# Shaping a helical minibinder against MutT

The starting design is a 64-residue minibinder that lays two helices across strands, loops and a short helical stretch of its target, the DNA mismatch repair protein MutT from Candidatus Nomurabacteria bacterium.

Target sequence: MVEGERHKLKPCVGVMIWKEGKILLGKRKGSHGQGEYSMPGGHLEFQESFVDCATRETLEESGIKIENIKYLSTSTYCRHENRQDILIGLFADWKENEPKTYDHEKIGEWNWYSLDNLPSPLFYPSELIIDSYKTGKNFYDKE

Starting design: SEEEAREFRTILKMIAGAGQMMQKIDPSPEIKRLWAEAVRLLSELEFKESRATIERVFELLQQQ

Structure prediction before any mutation:
Amino acid sequence: MVEGERHKLKPCVGVMIWKEGKILLGKRKGSHGQGEYSMPGGHLEFQESFVDCATRETLEESGIKIENIKYLSTSTYCRHENRQDILIGLFADWKENEPKTYDHEKIGEWNWYSLDNLPSPLFYPSELIIDSYKTGKNFYDKE
Amino acid sequence: SEEEAREFRTILKMIAGAGQMMQKIDPSPEIKRLWAEAVRLLSELEFKESRATIERVFELLQQQ
Repeated sequence: MVEGERHKLKPCVGVMIWKEGKILLGKRKGSHGQGEYSMPGGHLEFQESFVDCATRETLEESGIKIENIKYLSTSTYCRHENRQDILIGLFADWKENEPKTYDHEKIGEWNWYSLDNLPSPLFYPSELIIDSYKTGKNFYDKE
Repeated sequence: SEEEAREFRTILKMIAGAGQMMQKIDPSPEIKRLWAEAVRLLSELEFKESRATIERVFELLQQQ
């Protein structure tokens, strides 16, 4: 099933960050998911907890600080030819700073959106995390 | 293999279960580290070590 391309598969996080009833999303610009809206996230680094990963990625990508980070979901899905990806979805509260784009080649302007008026289309990993919040489902197995 | 795919999903379900418990039981830093390690080991297809690690997470959660 899963083929270890020298075990380059890394777990990743997506962080659903809340401020005043809205969540943070940015429009992707890079090679994957261009034009789709995603929440902050990235790959887990060596010896990093998921809380540390969420904190680091959010700060690096948007400049904001977060708190009250909690588990939301575990998802696995096949991106490519028997390759399984692992996604940990997290809930967090905004703590301080205004969101800002630091890599304009990878992501556009960050904005806050209510769940009643989400932008379209959503990046699939972010869509799974939002679905988890809405439904209470916390495990997604997409073979 | 089908056996490996089955073990992968079994361990991932255990990881998700521990995550749900951590919503209810505020985990210690050690529990958070081990949980992430179990996920990392699974992503490397180290099934025996990943399972042992997530089992340790459940033990620690039950003691809190």

From the binder's first helix, Phe8, Leu12, Lys13 and Ala16 cover a patch including the target's Thr74, Ile86 and Phe139, while Gln23 hydrogen-bonds to the backbone of target Tyr71. From the second, Trp35, Ala36 and Val39 gather around target Phe50, and Ser43 hydrogen-bonds to the backbone of target Leu9.

All structures and outcomes here are computer predictions of binding, with nothing measured. Each variant is built on the current lead, the best design so far, and compared with it. Changes always refer to binder residues.

## 1. What comes of changing arginine 9 to tyrosine and lysine 13 to glycine?

The variant is a far poorer predicted binder, and the model cannot place it reliably. In the starting design, Arg9 grazes target Asp141 and Lys13 rests on target Phe139. Two positive charges disappear and glycine may loosen the first helix, but the changes cannot be judged separately.

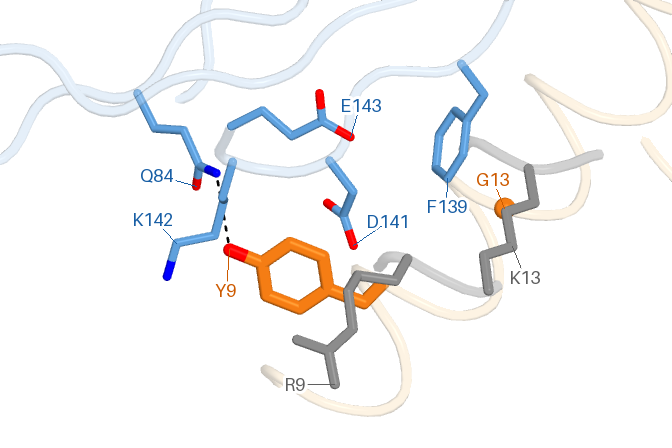
Arginine 9 to tyrosine and lysine 13 to glycine near target Phe139 and Asp141, with old side chains gray, new ones orange and target residues blue. Only one of the repeated predictions is pictured each time, with dashes for its possible hydrogen bonds; the text counts only contacts that most of the models share.

## 2. How does serine 1 to alanine fare?

It ranks about the same and is not kept. Neither residue makes lasting contact from this end of the chain. Two hydrogen bonds to the target's backbone drop out elsewhere, with little apparent effect.

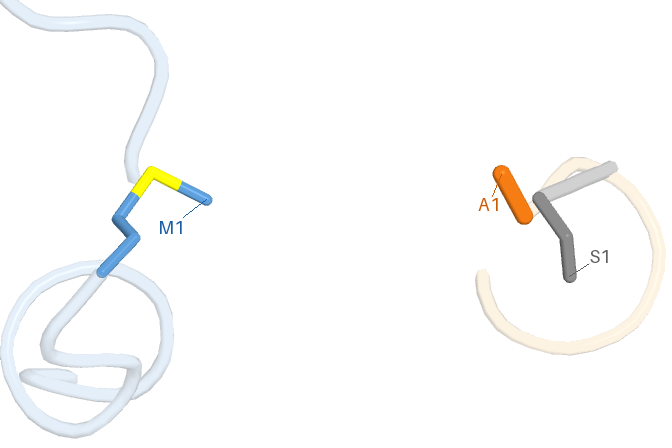
Serine 1 to alanine, shown with target Met1.

## 3. What does alanine 16 to histidine do?

This gives a better predicted binder, which becomes the current lead. Alanine sat against the target's Thr74 and Phe139. Histidine keeps the Phe139 contact, reaches target Asn138, and hydrogen-bonds to both its backbone and target Tyr71. A ring that can both pack and hydrogen-bond seems to suit this mix of aromatic and polar neighbors.

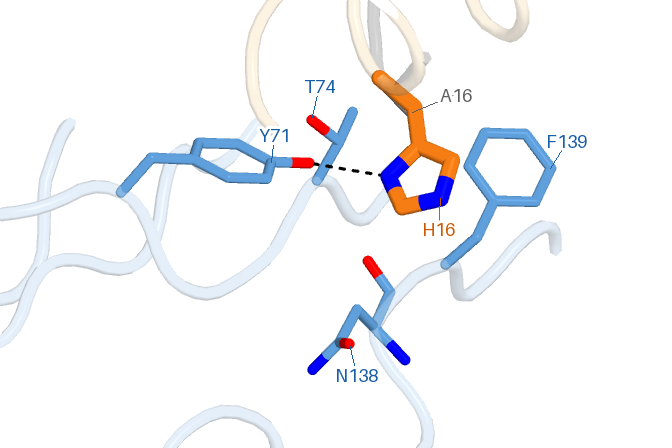
Alanine 16 to histidine among target Tyr71, Thr74, Asn138 and Phe139.

## 4. What happens with alanine 36 to valine?

The variant ranks far lower. Both residues touch the target's Ser49 and Phe50, so the contacts alone do not explain the drop. Valine's branched side chain may crowd a close fit, and it is less suited to a helix than alanine.

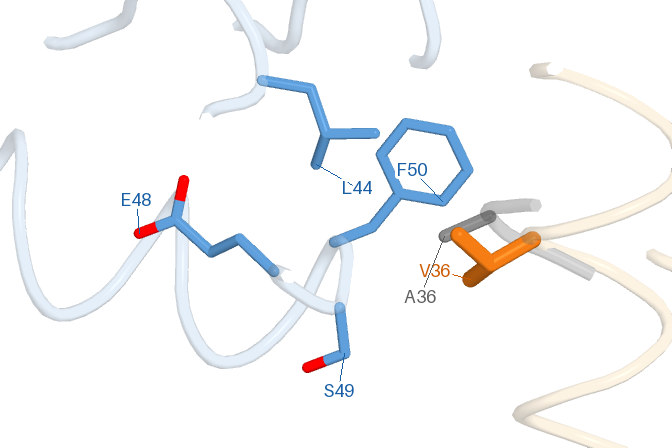
Alanine 36 to valine beside target Ser49 and Phe50.

## 5. How does arginine 40 to tyrosine compare?

It is a poorer predicted binder. In the current lead, Arg40 only brushes the target's Pro11 and Leu44, whereas tyrosine lies against its Pro11 and Phe46. The added packing evidently does not pay, perhaps because a positive charge is useful near target Glu45 and Glu48.

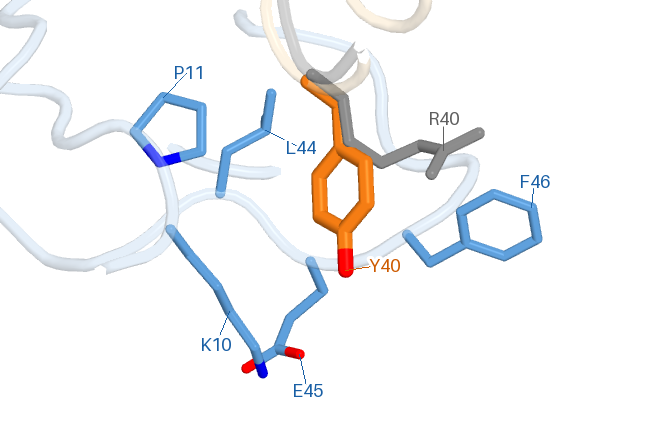
Arginine 40 to tyrosine near target Pro11, Leu44 and Phe46.

## 6. Where does glutamine 23 to arginine rank?

It ranks higher, and Arg23 joins His16 in the current lead. Glutamine hydrogen-bonded to the backbone of target Tyr71, while arginine bonds to the backbones of both Tyr71 and Leu72. Its length and several hydrogen-bond donors probably suit the carbonyl oxygens along this strand.

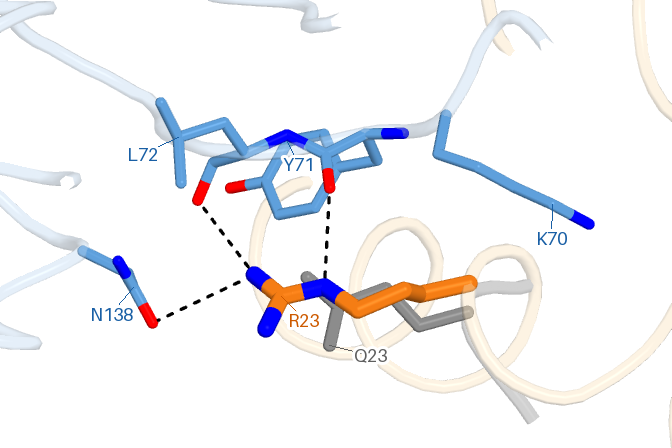
Glutamine 23 to arginine beside target Tyr71 and Leu72.

## 7. What about arginine 23 to lysine with valine 39 to methionine?

The pair ranks far lower, with no dependable placement on the target. Lysine keeps the charge but may not reproduce arginine's two backbone bonds. Methionine may be too long for the space Val39 fills among target Pro11, Phe50 and Ile86. Either change, or both, could be responsible.

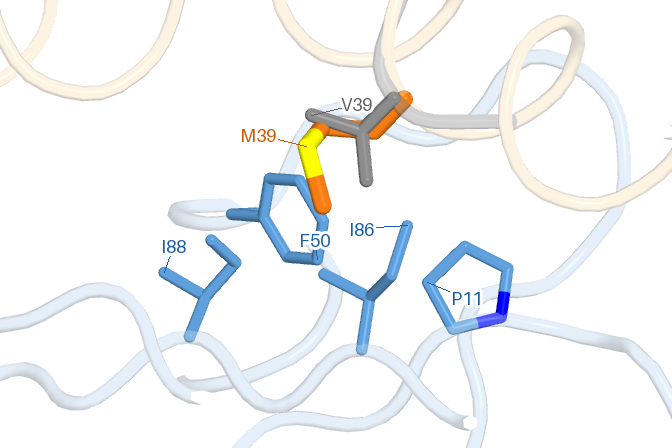
Valine 39 to methionine, laid onto the earlier design's pose, with target Pro11, Phe50, Ile86 and Ile88.

## 8. What is the effect of alanine 36 to serine?

A poorer predicted binder results. Serine keeps alanine's contacts with target Ser49 and Phe50 and adds a hydrogen bond to the Phe50 backbone, but the binder's Val39 loses touch with target Ile86. Together with the valine result, this suggests a spot for something both small and nonpolar.

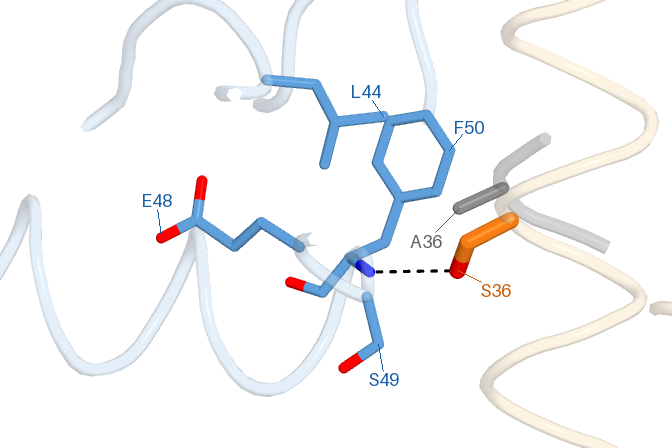
Alanine 36 to serine beside target Ser49 and Phe50.

## 9. What follows from alanine 5 to arginine?

The ranking is essentially unchanged, and the current lead stays. Neither side chain consistently reaches the target from this early part of the first helix, so the new charge probably has nothing to act on.

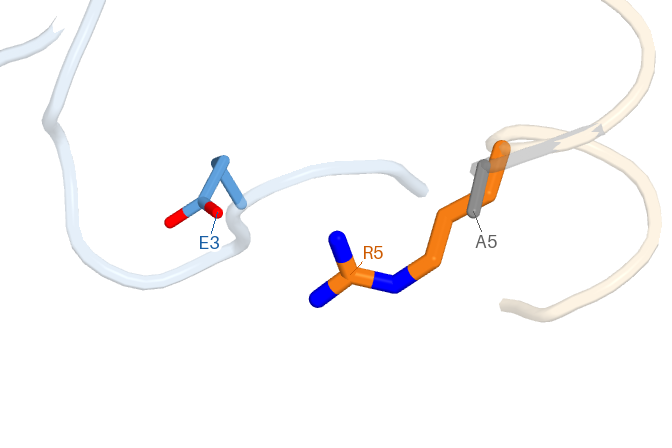
Alanine 5 to arginine, shown with target Glu3.

## 10. How does histidine 16 to methionine turn out?

It is a much poorer predicted binder. Methionine lies against the target's Thr74 and Phe139, as alanine did, and gives up the hydrogen bonds to target Tyr71 and Asn138. Histidine's advantage therefore seems to come from its polar ring more than its size.

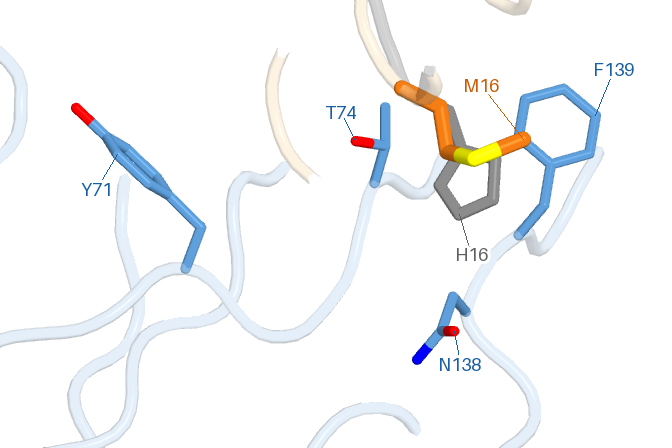
Histidine 16 to methionine among target Tyr71, Thr74, Asn138 and Phe139.

## 11. What do methionine 21 to glutamine and lysine 32 to asparagine do together?

The variant ranks higher, and both changes enter the current lead. Position 21 has no stable target contact either way. Lys32 rested on target Val51, whereas Asn32 only skims Val51 and Ser49.

Elsewhere, the binder's Ile25 gains a backbone hydrogen bond to target Lys70, and its Arg23 now lies against target Tyr71 and Phe91, giving up its bond to the Tyr71 backbone. The binder may be settling a little differently, though neither change can be credited alone.

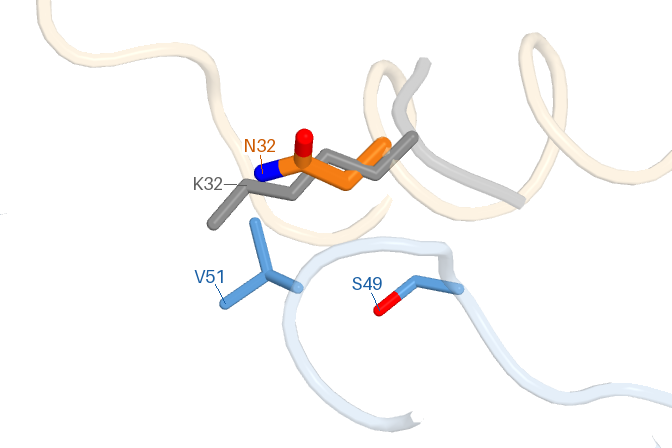
Lysine 32 to asparagine near target Ser49 and Val51.

## 12. How does asparagine 32 to isoleucine perform?

It ranks much lower. Isoleucine presses on target Val51, which asparagine hardly touched, and the contacts give no clear reason for the fall. Since the earlier lysine also leaned on Val51, a light touch may suit this edge best.

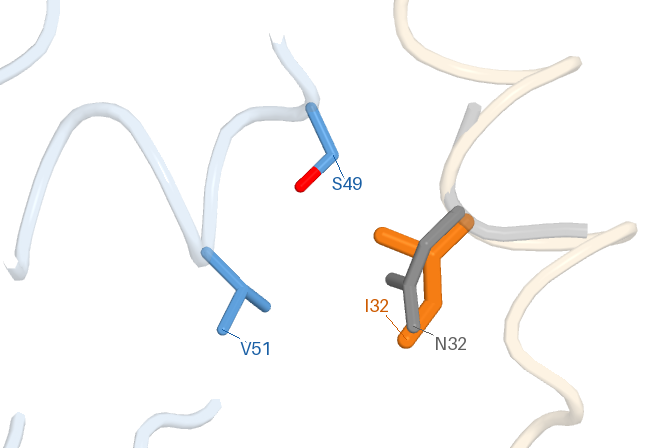
Asparagine 32 to isoleucine near target Ser49 and Val51.

## 13. What comes of phenylalanine 8 to methionine with leucine 45 to valine?

The variant ranks about level with the current lead and is set aside. Phe8 lay on the target's Thr76 and Ile86, while methionine meets target Leu9 instead. Val45 grazes that same Leu9, where Leu45 had no lasting contact. One hydrophobic contact may be standing in for another.

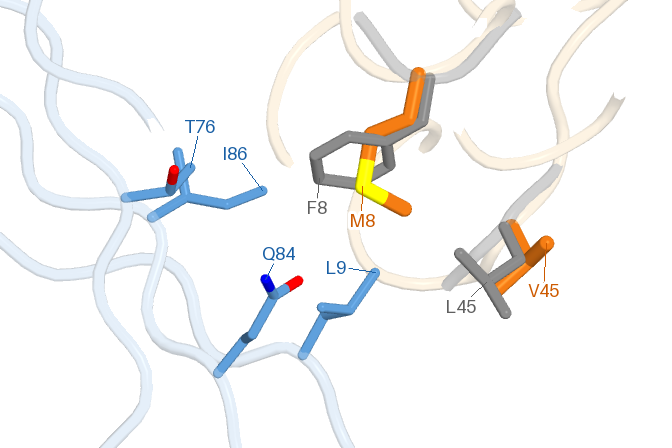
Phenylalanine 8 to methionine and leucine 45 to valine, with target Leu9, Thr76 and Ile86.

## 14. What happens with arginine 23 to aspartate?

Aspartate makes a far poorer predicted binder. It touches target Lys70 in place of arginine's partners, Tyr71 and Phe91, and the binder's Ile25 loses its backbone bond to Lys70. Although it sits by a lysine, this short acidic side chain probably lacks the reach, and it cannot donate hydrogen bonds to the strand's carbonyls.

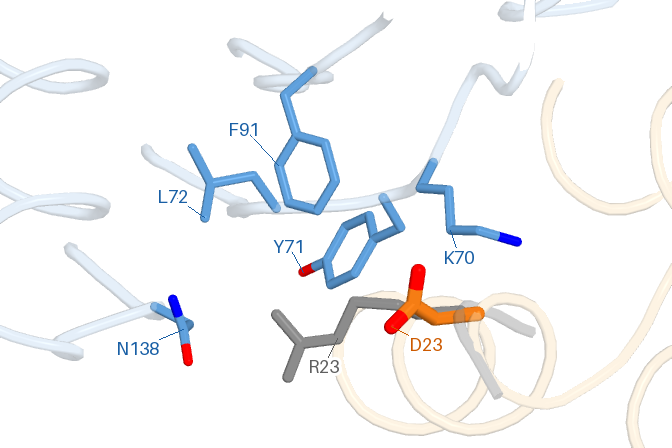
Arginine 23 to aspartate near target Lys70, Tyr71 and Phe91.

## 15. How do leucine 12 to phenylalanine and isoleucine 25 to leucine fare?

Together they rank lower. Phenylalanine keeps leucine's contacts with target Thr74, Thr76 and Phe139 but trades Ile86 for Ser75. Leu25 lacks the backbone bond that Ile25 made to target Lys70, and the binder's Ser43 loses its bond to target Leu9. The larger ring may shift the helices, but the two effects cannot be separated.

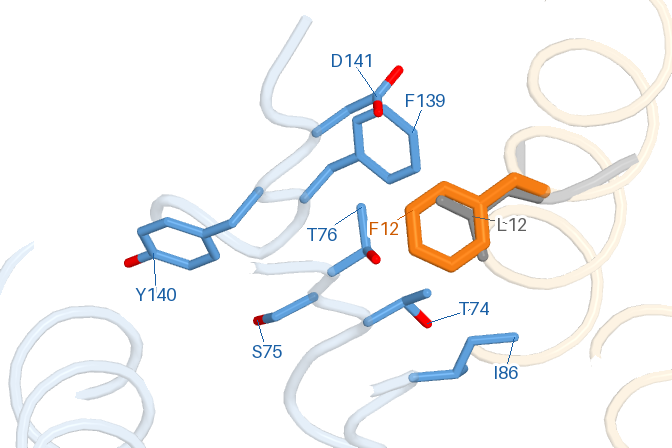
Leucine 12 to phenylalanine near target Thr74, Ser75, Thr76, Ile86 and Phe139.

## 16. What about asparagine 32 to glutamate with alanine 36 to leucine?

This is a much poorer predicted binder. Glu32 moves onto the target's Ser49 and Phe50, and Leu36 adds target Leu44 to alanine's contacts. Meanwhile the binder's Val39 loses target Phe50, and Ile25 loses its bond to target Lys70. Crowding around Phe50 would fit the earlier results at position 36, though glutamate may share the blame.

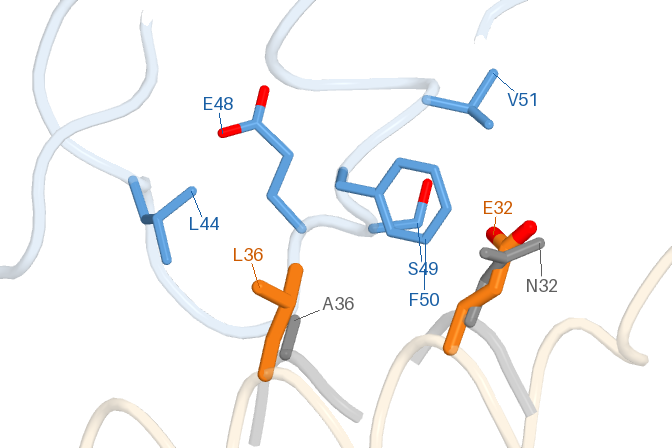
Asparagine 32 to glutamate and alanine 36 to leucine near target Leu44, Ser49, Phe50 and Val51.

## 17. Where does arginine 23 to tyrosine rank?

It ranks lower, so arginine stays. Tyrosine keeps the contact with target Phe91 but exchanges target Tyr71 for Lys70. A rigid ring seems to supply only part of what arginine's long, flexible, charged side chain offers.

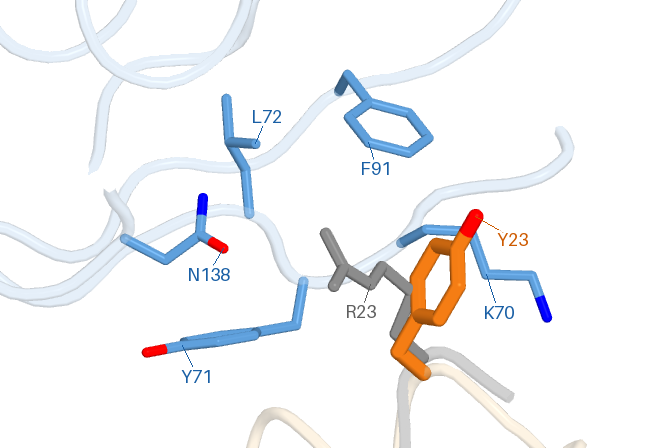
Arginine 23 to tyrosine near target Lys70, Tyr71 and Phe91.

## What does this target want from a binder?

The best design overall is variant 11, a far better predicted binder than the start, with a confidently modelled interface. It carries alanine 16 to histidine, methionine 21 to glutamine, glutamine 23 to arginine and lysine 32 to asparagine.

Final design: SEEEAREFRTILKMIHGAGQQMRKIDPSPEINRLWAEAVRLLSELEFKESRATIERVFELLQQQ

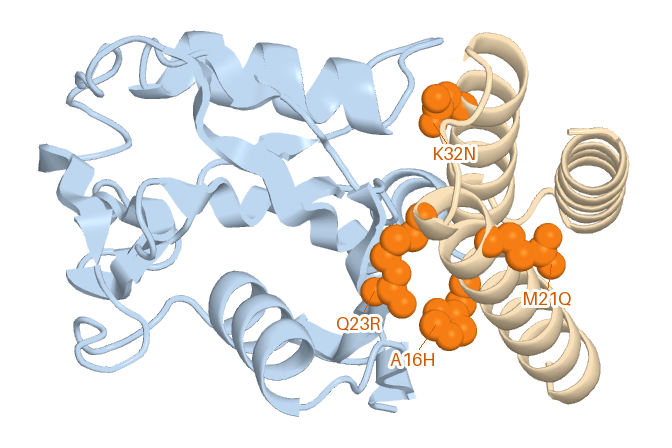
The final complex, with the target pale blue, the binder pale orange and side chains that differ from the start as orange spheres.

Along the binder's first helix, the predictions favor histidine at 16, hydrogen-bonding to target Tyr71 and Asn138, and arginine at 23, reaching target Tyr71 and Phe91. Hydrophobic Phe8 and Leu12 cover target Thr76 and Ile86, Arg9 forms a salt bridge with target Asp141, and Lys13 rests on target Phe139. Just past the helix, the backbone of Ile25 bonds to target Lys70.

Along the second helix, they favor small, nonpolar alanine at 36, with Trp35 and Val39 completing the hydrophobic cluster around target Phe50. Leu42 meets target Ile86, and Ser43 bonds to the backbone of target Leu9. Asparagine at 32 is favored in combination with glutamine at 21, while the changes tried at 1 and 5 make little difference.

The predictions argue against methionine at 16, aspartate or tyrosine at 23, isoleucine at 32, larger or polar replacements at 36, and tyrosine at 40. At 32, 36 and 40, added packing or an extra hydrogen bond repeatedly comes with a lower rank, so more contact alone is a poor guide on this surface.